# Antibody substitutions against a Bradyrhizobium alpha/beta hydrolase

The target, a Bradyrhizobium alpha/beta hydrolase (possibly one domain of it): MPDCVIVRAHGTQLDLLREEASRIARAAKIDWSIERADEGAHFCFENAEAKKAFVTICKHFDMPHRDA

The starting antibody Fv, each chain numbered sequentially: VH: EVQLVQSGAEVKKPGASVKVSCKASGYTFTSYVMHWVRQAPGQGLEWIGGIFLKAGIIKYRQKFQGRVTMTADTSTSTVYMELSSLRSEDTAVYYCARGRSSYSSIFFLNGLGVWGQGTLVTVSS VL: DVQVTQSPSSLSASVGDRVTITCRSSQSLSIPVFKEGLSWYLHKPGKAPQLLIYEASKRASGVPDRFSGSGSGTDFTLTISSLQPEDFATYYCMQNFALPYTFGQGTKVEIK

Backbone model:
């Protein structure tokens, strides 16, 4: 999936971001995935609109993030 | 039944501090964002900040940064807002307000769905 | 900061009137995949504010059918289809799209 965001989050914050990604994907009727790597968690979405919604959440929660 | 019950009215002098409490009941306390909003006499509503315990996130409006502290006691399901270095302009009714839905993701499901009864804080010399 | 501006600042109306209040945002409040980060509140002196509309158009639980919200992007409207005696109050829009949350200046609806 080409639309990915890298987030540095752990514990409860990571759990909340997984919940939000799932909610976005269900609403958009698309798939998503998560993969842990050295630089952070990679949240990947089937389309750019779902990724943009996820980035908006990251900004709102003040979660450090960047495009992958 | 969801309820937010706030502490009683306060009269303060300039330069003092005030701590307002908001006791929550009827829902999973830590799963919602608690917001504070105020209204000065003859003025509109003003958002002060919010606390989301589950995420460990606290946000303040910039103009209050450095003067406001929001805390919570999960054992009593109570949120506190403390405002220091009080000025006459801080005279207002202060409300706690809970987000409408449990995930409190502010732009999916939110509005300020449940409100406390308000606490009048009067700052006068 | 995102600013929201209401129009009119006040209005006089009679019971049974159709009332419209507008809210304009300095930025689009559209949330990708979802709806709009805008909500409407009713506020009477001595009482707590009450949520009427969230996501620009969805009525909160227990809010009567006469209240409706519409609009998208930067332009939003609250409509009261048939004003009732209990509807004389001050109405606020609030953007909850971006921190800090900001309210409109309010619209006072008074009895004619």
């Amino acid at each position: 999936m080409p639309d990915c965001v890298i987030v540095r989050a752990h514990g409860t914050q990571l759990d909340l971001l997984r919940e939000e990604a799932s909610r976005i994907a269900r609403a958009a009727k698309i798939d998503w995935s998560i993969e842990r790597a050295d630089e952070g968690a990679h949240f990947c979405f089937e389309n750019a609109e779902a990724k943009k919604a996820f980035v908006t959440i990251c900004k709102h929660f003040d979660m450090p993030h960047r495009d992958a | 039944e969801v309820q937010l019950v706030q502490s009683g009215a306060e009269v303060k002098k300039p330069g003092a501090s005030v701590k307002v409490s908001c006791k929550a009941s009827g829902y999973t306390f830590t799963s919602y964002v608690m917001h504070w909003v105020r209204q000065a006499p003859g003025q509109g509503l003003e958002w002060i900040g919010g606390i989301f315990l589950k995420a460990g996130i606290i946000k303040y409006r910039q103009k209050f940064q450095g003067r406001v502290t929001m805390t919570a006691d999960t054992s009593t399901s109570t949120v506190y807002m403390e405002l220091s270095s009080l000025r006459s302009e801080d005279t207002a009714v202060y409300y706690c307000a809970r987000g409408r839905s449990s995930y409190s993701s502010i732009f999916f499901l939110n509005g300020l769905g449940v409100w406390g009864q308000g606490t009048l804080v009067t700052v006068s010399s | 900061d995102v600013q929201v501006t209401q129009s009119p600042s006040s209005l006089s109306a009679s019971v049974g009137d159709r009332v419209t209040i507008t809210c304009r945002s300095s930025q689009s409040l559209s949330i990708p995949v979802f709806k709009e980060g805008l909500s409407w509140y009713l506020h009477k002196p001595g009482k707590a504010p009450q949520l009427l509309i969230y996501e620009a158009s969805k009525r909160a639980s227990g809010v009567p059918d006469r209240f409706s919200g519409s609009g998208s992007g930067t332009d939003f409207t609250l409509t009261i289809s048939s004003l009732q005696p209990e509807d004389f109050a001050t109405y606020y829009c609030m953007q909850n799209f971006a921190l800090p949350y900001t309210f409109g200046q309010g619209t006072k609806v008074e009895i004619k």

All structures and changes in binding described here are computed, not measured.

## Light-chain isoleucine 31 to valine and valine 33 to isoleucine

Q: Light-chain Ile31 has no stable target contact, while Val33 rests against target Ala27, Ala28, Glu49 and Ala53. What does exchanging these side chains do?

A: The exchange is expected to enhance affinity greatly, and this mutant becomes the template for further substitutions. Light-chain Val31 meets target Thr56, and Ile33 trades target Ala53 for Ala50. Heavy-chain Ile106 and Phe107 also gain contacts. The light-chain loop may sit more snugly, though this mutant cannot separate the two effects.

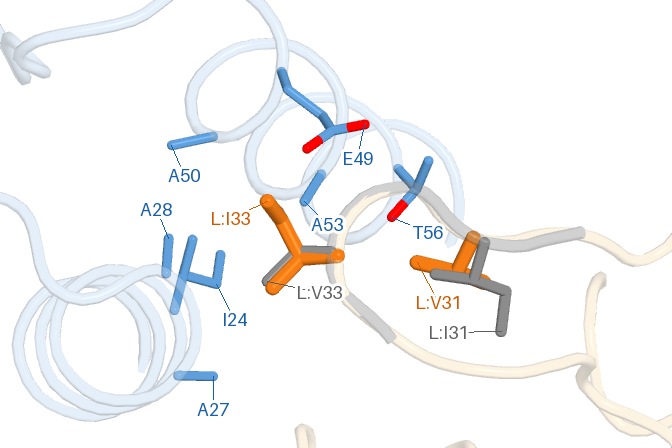
Light-chain isoleucine 31 to valine and valine 33 to isoleucine (old side chains gray, new orange), with target residues including Ala27, Ala50 and Thr56 in blue. Dashes in these pictures mark polar contacts in a single prediction; only those that persist from model to model count as bonds in the text.

## Heavy-chain glycine 56 to aspartate and glycine 99 to valine; light-chain alanine 98 to lysine

Q: Heavy-chain Gly56 grazes target Thr12, heavy-chain Gly99 has no lasting target contact, and light-chain Ala98 brushes target His60. How do larger residues fare?

A: This mutant is a better predicted binder and becomes the template. Heavy-chain Asp56 and light-chain Lys98 make only glancing contacts, and heavy-chain Val99 no steady one. Light-chain Phe97 gains packing against target Thr56 but loses a backbone hydrogen bond to His60. These contacts do not clearly explain the gain.

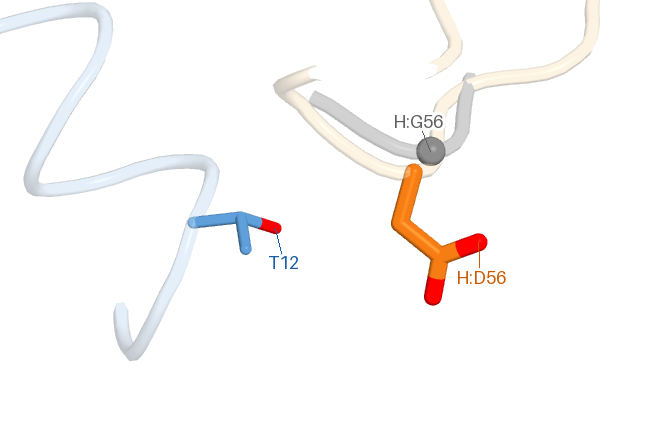
Heavy-chain glycine 56 to aspartate, beside target Thr12.

## Heavy-chain tyrosine 103 to phenylalanine; light-chain lysine 98 to alanine and tyrosine 101 to phenylalanine

Q: Heavy-chain Tyr103 has a backbone hydrogen bond to target Arg23. Light-chain Tyr101 packs against and hydrogen-bonds to target His60, while light-chain Lys98 skims target Lys59 and His60. What follows from removing their polar groups?

A: Binding is predicted to be severely impaired. Both new rings pack against their former partners without the hydrogen bonds, and light-chain Ala98 loses contact. The missing hydroxyl at target His60 is a plausible contributor.

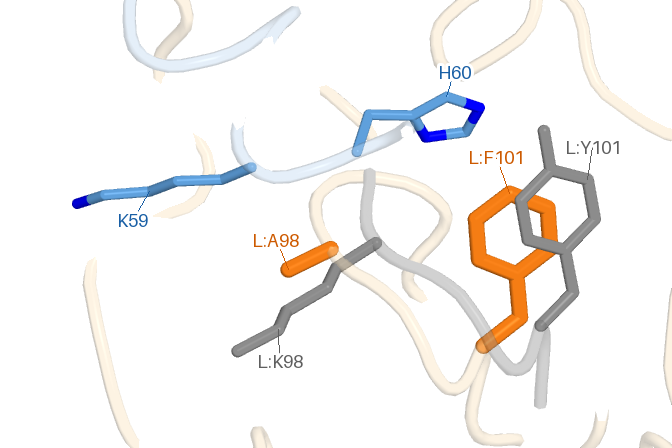
Light-chain tyrosine 101 to phenylalanine and lysine 98 to alanine, with target Lys59 and His60.

## Heavy-chain serine 105 to tyrosine

Q: Heavy-chain Ser105 forms a backbone hydrogen bond with target Arg23. What does an aromatic ring do here?

A: It is expected to reduce affinity. The tyrosine lies against target Leu16 and Glu20, with a backbone hydrogen bond to the latter. However, heavy-chain Lys54 loses its salt bridge to target Glu19, and heavy-chain Ala55 and Ile57 lose packing. The added bulk probably shifts the neighboring loop against the target.

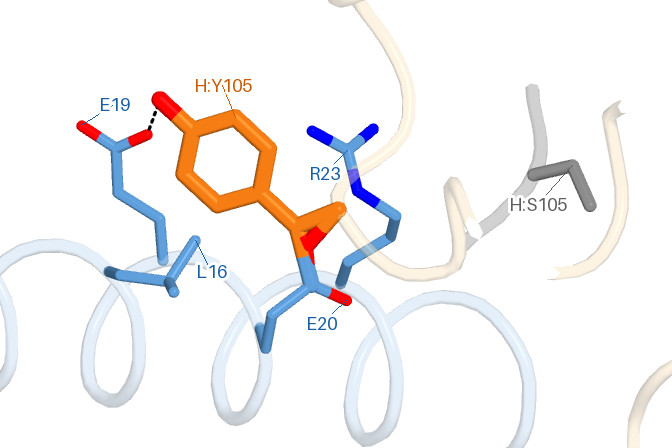
Heavy-chain serine 105 to tyrosine near target Leu16, Glu20 and Arg23, with the old binder overlaid on the new pose.

## Heavy-chain phenylalanine 108 to serine

Q: Heavy-chain Phe108 sits against target Thr56, Ile57 and His60. How does a small polar residue compare?

A: The mutant is a far poorer predicted binder, and no reliable binding pose emerges. Serine cannot cover the surface that the ring does, which suggests that this hydrophobic packing anchors the complex.

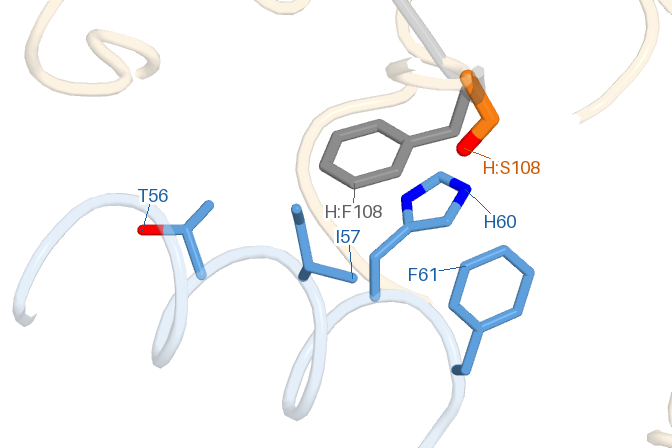
Heavy-chain phenylalanine 108 to serine, with target Thr56, Ile57, His60 and Phe61.

## Heavy-chain alanine 55 to threonine; light-chain asparagine 96 to threonine and leucine 99 to arginine

Q: Heavy-chain Ala55 contacts target Thr12, Gln13 and Leu16, and light-chain Asn96 grazes target His60. Light-chain Leu99 packs against target His60 and Phe61, bonding backbone to backbone with the histidine. What is the combined effect?

A: These substitutions are predicted to impair binding sharply. Light-chain Arg99 gains a salt bridge to target Asp62 but gives up the leucine's packing. Heavy-chain Thr55 meets target Thr12 and Leu16, light-chain Thr96 stays peripheral, and hydrogen bonds to target Arg23 disappear. The new charge pairing may not repay these losses.

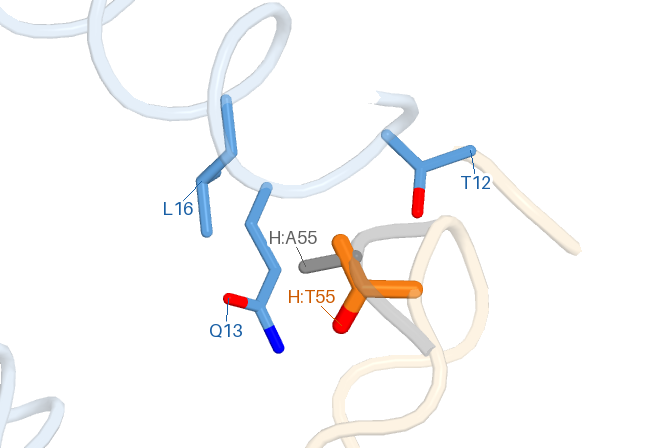
Heavy-chain alanine 55 to threonine, with target Thr12, Gln13 and Leu16.

## Light-chain isoleucine 33 to asparagine, leucine 99 to proline and tyrosine 101 to arginine

Q: Light-chain Ile33 covers target Ala27, Ala28 and Glu49, while light-chain Leu99 and Tyr101 both hydrogen-bond to target His60. How does this mutant fare?

A: Expected affinity is greatly reduced, and the complex cannot be modelled with confidence. Any substitution could contribute: asparagine is polar for an alanine patch, proline lacks a backbone hydrogen to donate, and arginine replaces a ring with a charge.

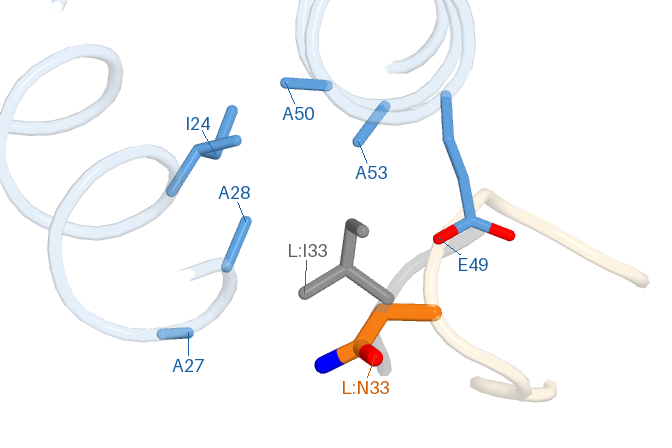
Light-chain isoleucine 33 to asparagine near target Ala27, Ala28 and Glu49, with the mutant overlaid on the template's pose.

## Heavy-chain serine 102 to leucine and isoleucine 106 to aspartate; light-chain asparagine 96 to arginine

Q: Heavy-chain Ile106 nestles against target Ile24 and Ile57. Heavy-chain Ser102 only brushes target Arg23, as light-chain Asn96 does target His60. What happens when all three change?

A: The result is a much poorer predicted binder. Heavy-chain Asp106 leaves the isoleucines for a salt bridge with target Arg23, while the other new residues make little or no contact. Losing hydrophobic packing is a likely cost, although it is not tested alone.

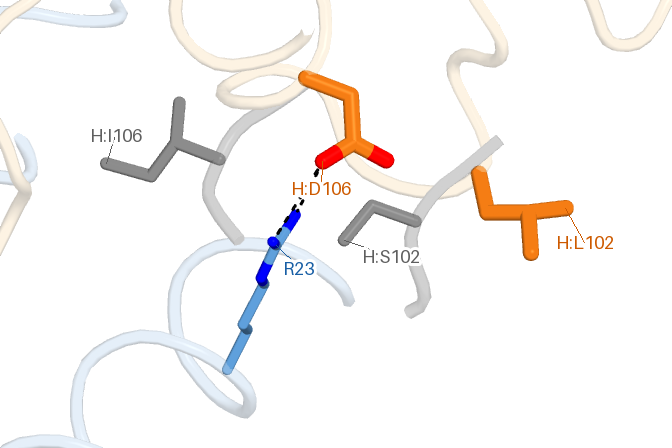
Heavy-chain isoleucine 106 to aspartate and serine 102 to leucine near target Arg23, with the old binder overlaid on the new pose.

## Light-chain valine 31 to isoleucine

Q: Light-chain Val31 touches target Ala53 and Thr56. Does restoring the starting residue matter?

A: The reversal is predicted to impair binding. Isoleucine reaches the same partners, but heavy-chain Phe107 loses its backbone hydrogen bond to target Glu20. An extra carbon may be enough to nudge the pose, suggesting that valine contributes to the first mutant's gain.

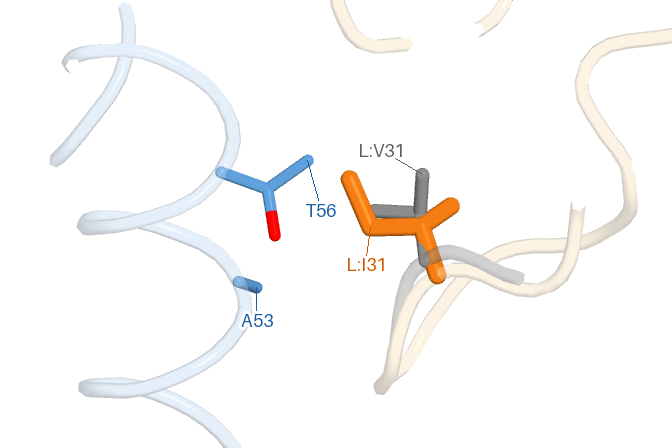
Light-chain valine 31 to isoleucine, with target Ala53 and Thr56.

## Heavy-chain tyrosine 103 to aspartate; light-chain isoleucine 33 to valine

Q: Heavy-chain Tyr103 makes a backbone hydrogen bond with target Arg23, and light-chain Ile33 lies on target Ala27, Ala28 and Glu49. What do smaller residues do?

A: Predicted binding is essentially unchanged, and the template stays. Heavy-chain Asp103 only skims target Arg23, while light-chain Val33 keeps the isoleucine's partners and adds target Ala53. Unless the effects cancel, neither the ring nor the extra carbon seems essential.

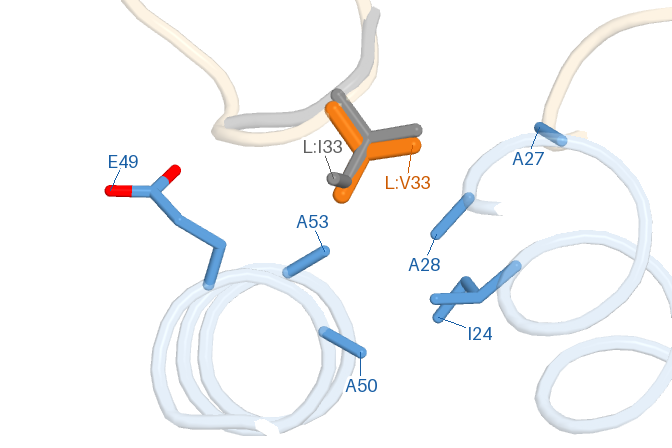
Light-chain isoleucine 33 to valine, with target Ala27, Ala28, Glu49 and Ala53.

## Heavy-chain serine 105 to tryptophan

Q: The template's heavy-chain Ser105 has its backbone hydrogen bond to target Arg23. How does the largest side chain compare?

A: Tryptophan is expected to reduce affinity. It spreads over target Leu16, Leu17, Glu20, Ile57, Phe61 and Met63, yet heavy-chain Lys54, Ala55 and Ile57 lose the same contacts as with tyrosine. Bulk here apparently buys local packing at the expense of the wider fit.

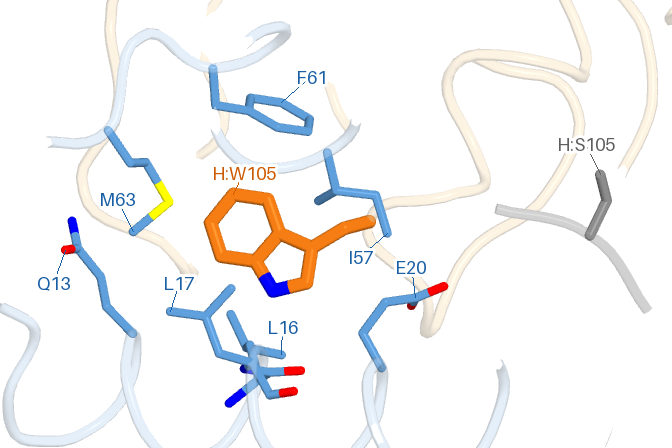
Heavy-chain serine 105 to tryptophan near target Leu16, Glu20 and Phe61, with the old binder overlaid on the new pose.

## Heavy-chain lysine 54 to tyrosine; light-chain leucine 99 to threonine and tyrosine 101 to leucine

Q: Heavy-chain Lys54 forms a salt bridge with target Glu19, while light-chain Leu99 and Tyr101 hold target His60 through packing and hydrogen bonds. What does replacing them do?

A: It is predicted to impair binding greatly. Heavy-chain Tyr54 merely grazes target Thr12 and Asp15, and both new light-chain residues scarcely reach target His60. Heavy-chain Ile106 also loses its packing. Loosening several attachment points together probably explains the drop.

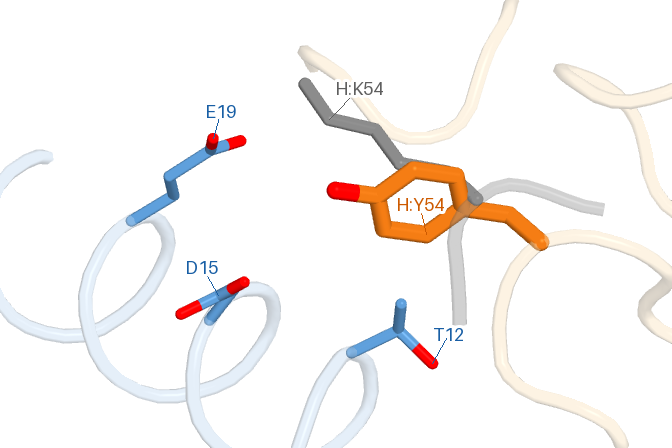
Heavy-chain lysine 54 to tyrosine, with target Thr12, Asp15 and Glu19.

## Heavy-chain phenylalanine 52 to tyrosine and phenylalanine 108 to isoleucine

Q: Heavy-chain Phe52 leans on target Phe61, and heavy-chain Phe108 on target Thr56, Ile57 and His60. How do these fairly conservative substitutions fare?

A: They give a poorer predicted binder. Heavy-chain Tyr52 moves to target Leu16, while heavy-chain Ile108 keeps target Ile57 and His60 and exchanges Thr56 for Phe61. The loss is milder than with serine at 108, consistent with a need for hydrophobic bulk there.

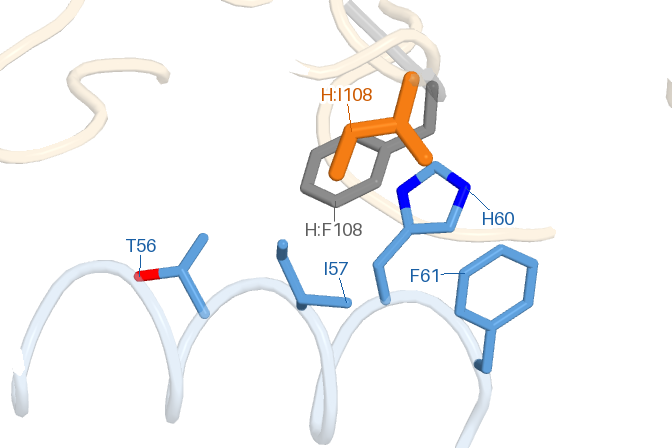
Heavy-chain phenylalanine 108 to isoleucine, with target Thr56, Ile57, His60 and Phe61.

## Heavy-chain serine 105 to glutamine; light-chain isoleucine 33 to tryptophan and tyrosine 101 to threonine

Q: Heavy-chain Ser105 bonds to target Arg23, light-chain Ile33 covers target Ala27, Ala28 and Glu49, and light-chain Tyr101 holds target His60. What comes of resizing all three?

A: This is expected to reduce affinity steeply, and no dependable pose is found. Glutamine and tryptophan may crowd their sites, and threonine may fall short of the histidine, but their separate effects are unknown.

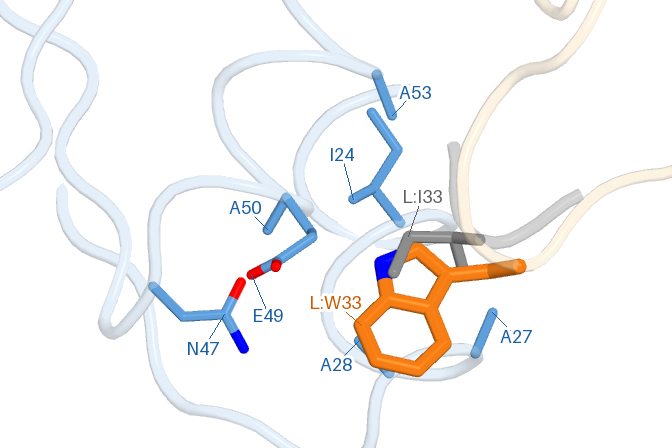
Light-chain isoleucine 33 to tryptophan, with target Ala27, Ala28, Glu49 and Ala50.

## Light-chain valine 31 to histidine

Q: Light-chain Val31 sits against target Ala53 and Thr56. What does a polar ring do in its place?

A: The mutant is a far poorer predicted binder. Histidine retains only target Ala53, and heavy-chain Ile106 comes away from target Ile24 and Ile57. Together with the isoleucine result, this suggests a tight site suited to a compact, nonpolar side chain.

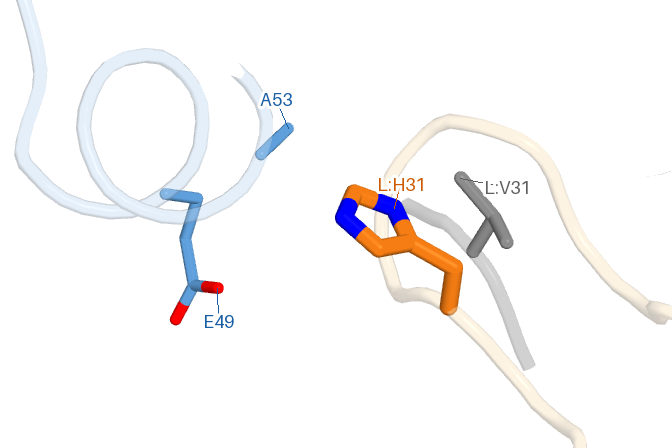
Light-chain valine 31 to histidine near target Glu49 and Ala53, with the old binder overlaid on the new pose.

## Light-chain leucine 99 to methionine

Q: Light-chain Leu99 packs against target His60 and Phe61 and shares a backbone hydrogen bond with the histidine. How does an unbranched side chain compare?

A: Methionine is predicted to improve binding, and this mutant becomes the template. It keeps the backbone bond and the contact with target Phe61, while light-chain Lys98 now packs against target His60. Its flexibility may let the loop settle better, outweighing lost heavy-chain contacts with target Gln13 and Arg23.

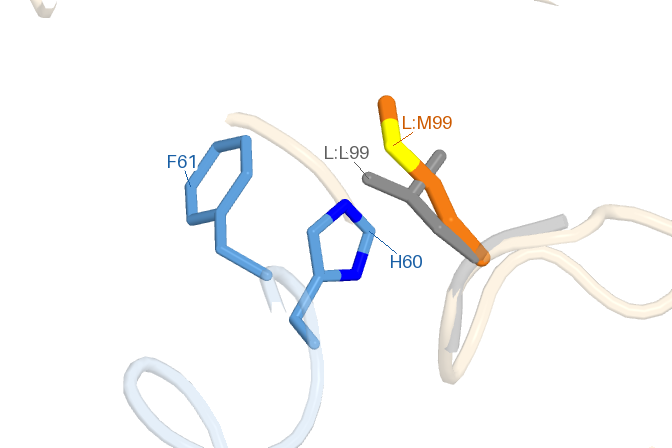
Light-chain leucine 99 to methionine, with target His60 and Phe61.

## Heavy-chain phenylalanine 52 to tyrosine; light-chain proline 32 to tyrosine and lysine 98 to glutamate

Q: Heavy-chain Phe52 touches target Leu16 and Phe61. Light-chain Pro32 rests on target Glu49, Lys52 and Ala53, and light-chain Lys98 on target His60. What is the effect of this combination?

A: Predicted binding is badly impaired, with no trustworthy pose to inspect. Removing the rigid proline may reshape its loop, and the charge reversal or added hydroxyl may also contribute.

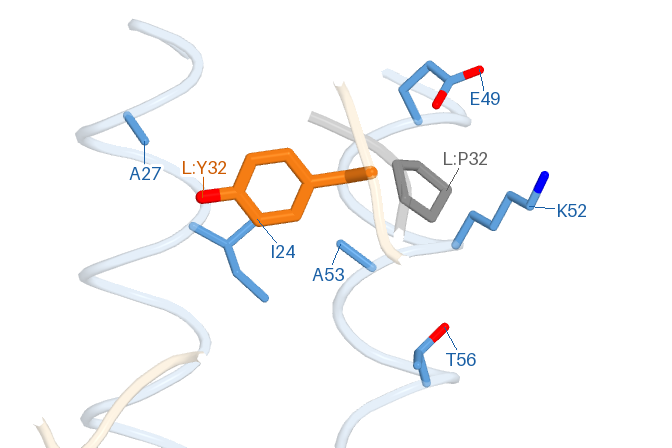
Light-chain proline 32 to tyrosine, with target Glu49, Lys52 and Ala53.

## The resulting design

The best design overall is the light-chain leucine 99 to methionine mutant: VH: EVQLVQSGAEVKKPGASVKVSCKASGYTFTSYVMHWVRQAPGQGLEWIGGIFLKADIIKYRQKFQGRVTMTADTSTSTVYMELSSLRSEDTAVYYCARVRSSYSSIFFLNGLGVWGQGTLVTVSS VL: DVQVTQSPSSLSASVGDRVTITCRSSQSLSVPIFKEGLSWYLHKPGKAPQLLIYEASKRASGVPDRFSGSGSGTDFTLTISSLQPEDFATYYCMQNFKMPYTFGQGTKVEIK

It also carries light-chain Val31, Ile33 and Lys98 and heavy-chain Asp56 and Val99. It is a far better predicted binder than the starting antibody, and its interface is modelled with moderate confidence.

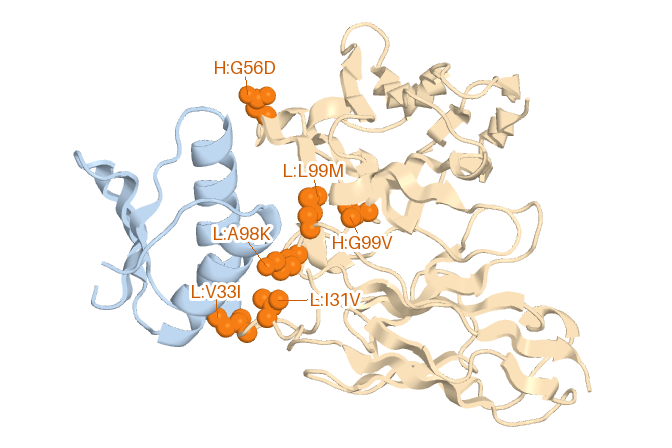
The whole final complex, with the target pale blue, the binder pale orange and side chains that differ from the start as orange spheres.

## What this target wants from a binder

The predictions favor closely fitted hydrophobic side chains along the target's helices. Single substitutions give the clearest evidence: a large nonpolar residue, heavy-chain Phe108, against target Ile57 and His60; compact light-chain Val31 against target Ala53 and Thr56; flexible light-chain Met99 against target Phe61; and a small residue at heavy-chain 105.

Combined substitutions suggest, less firmly, keeping hydrophobic heavy-chain Ile106 on target Ile24 and Ile57, the ring and hydroxyl of light-chain Tyr101 at target His60, and positive heavy-chain Lys54 opposite target Glu19. They also support retaining heavy-chain Phe52, light-chain Pro32, and isoleucine or valine at light-chain 33.

The predictions disfavor extra bulk at light-chain 31 or heavy-chain 105, a small polar residue at heavy-chain 108, and mutants that trade hydrophobic packing for salt bridges. New contacts seem to be worth little when they dislodge those that carry the interface.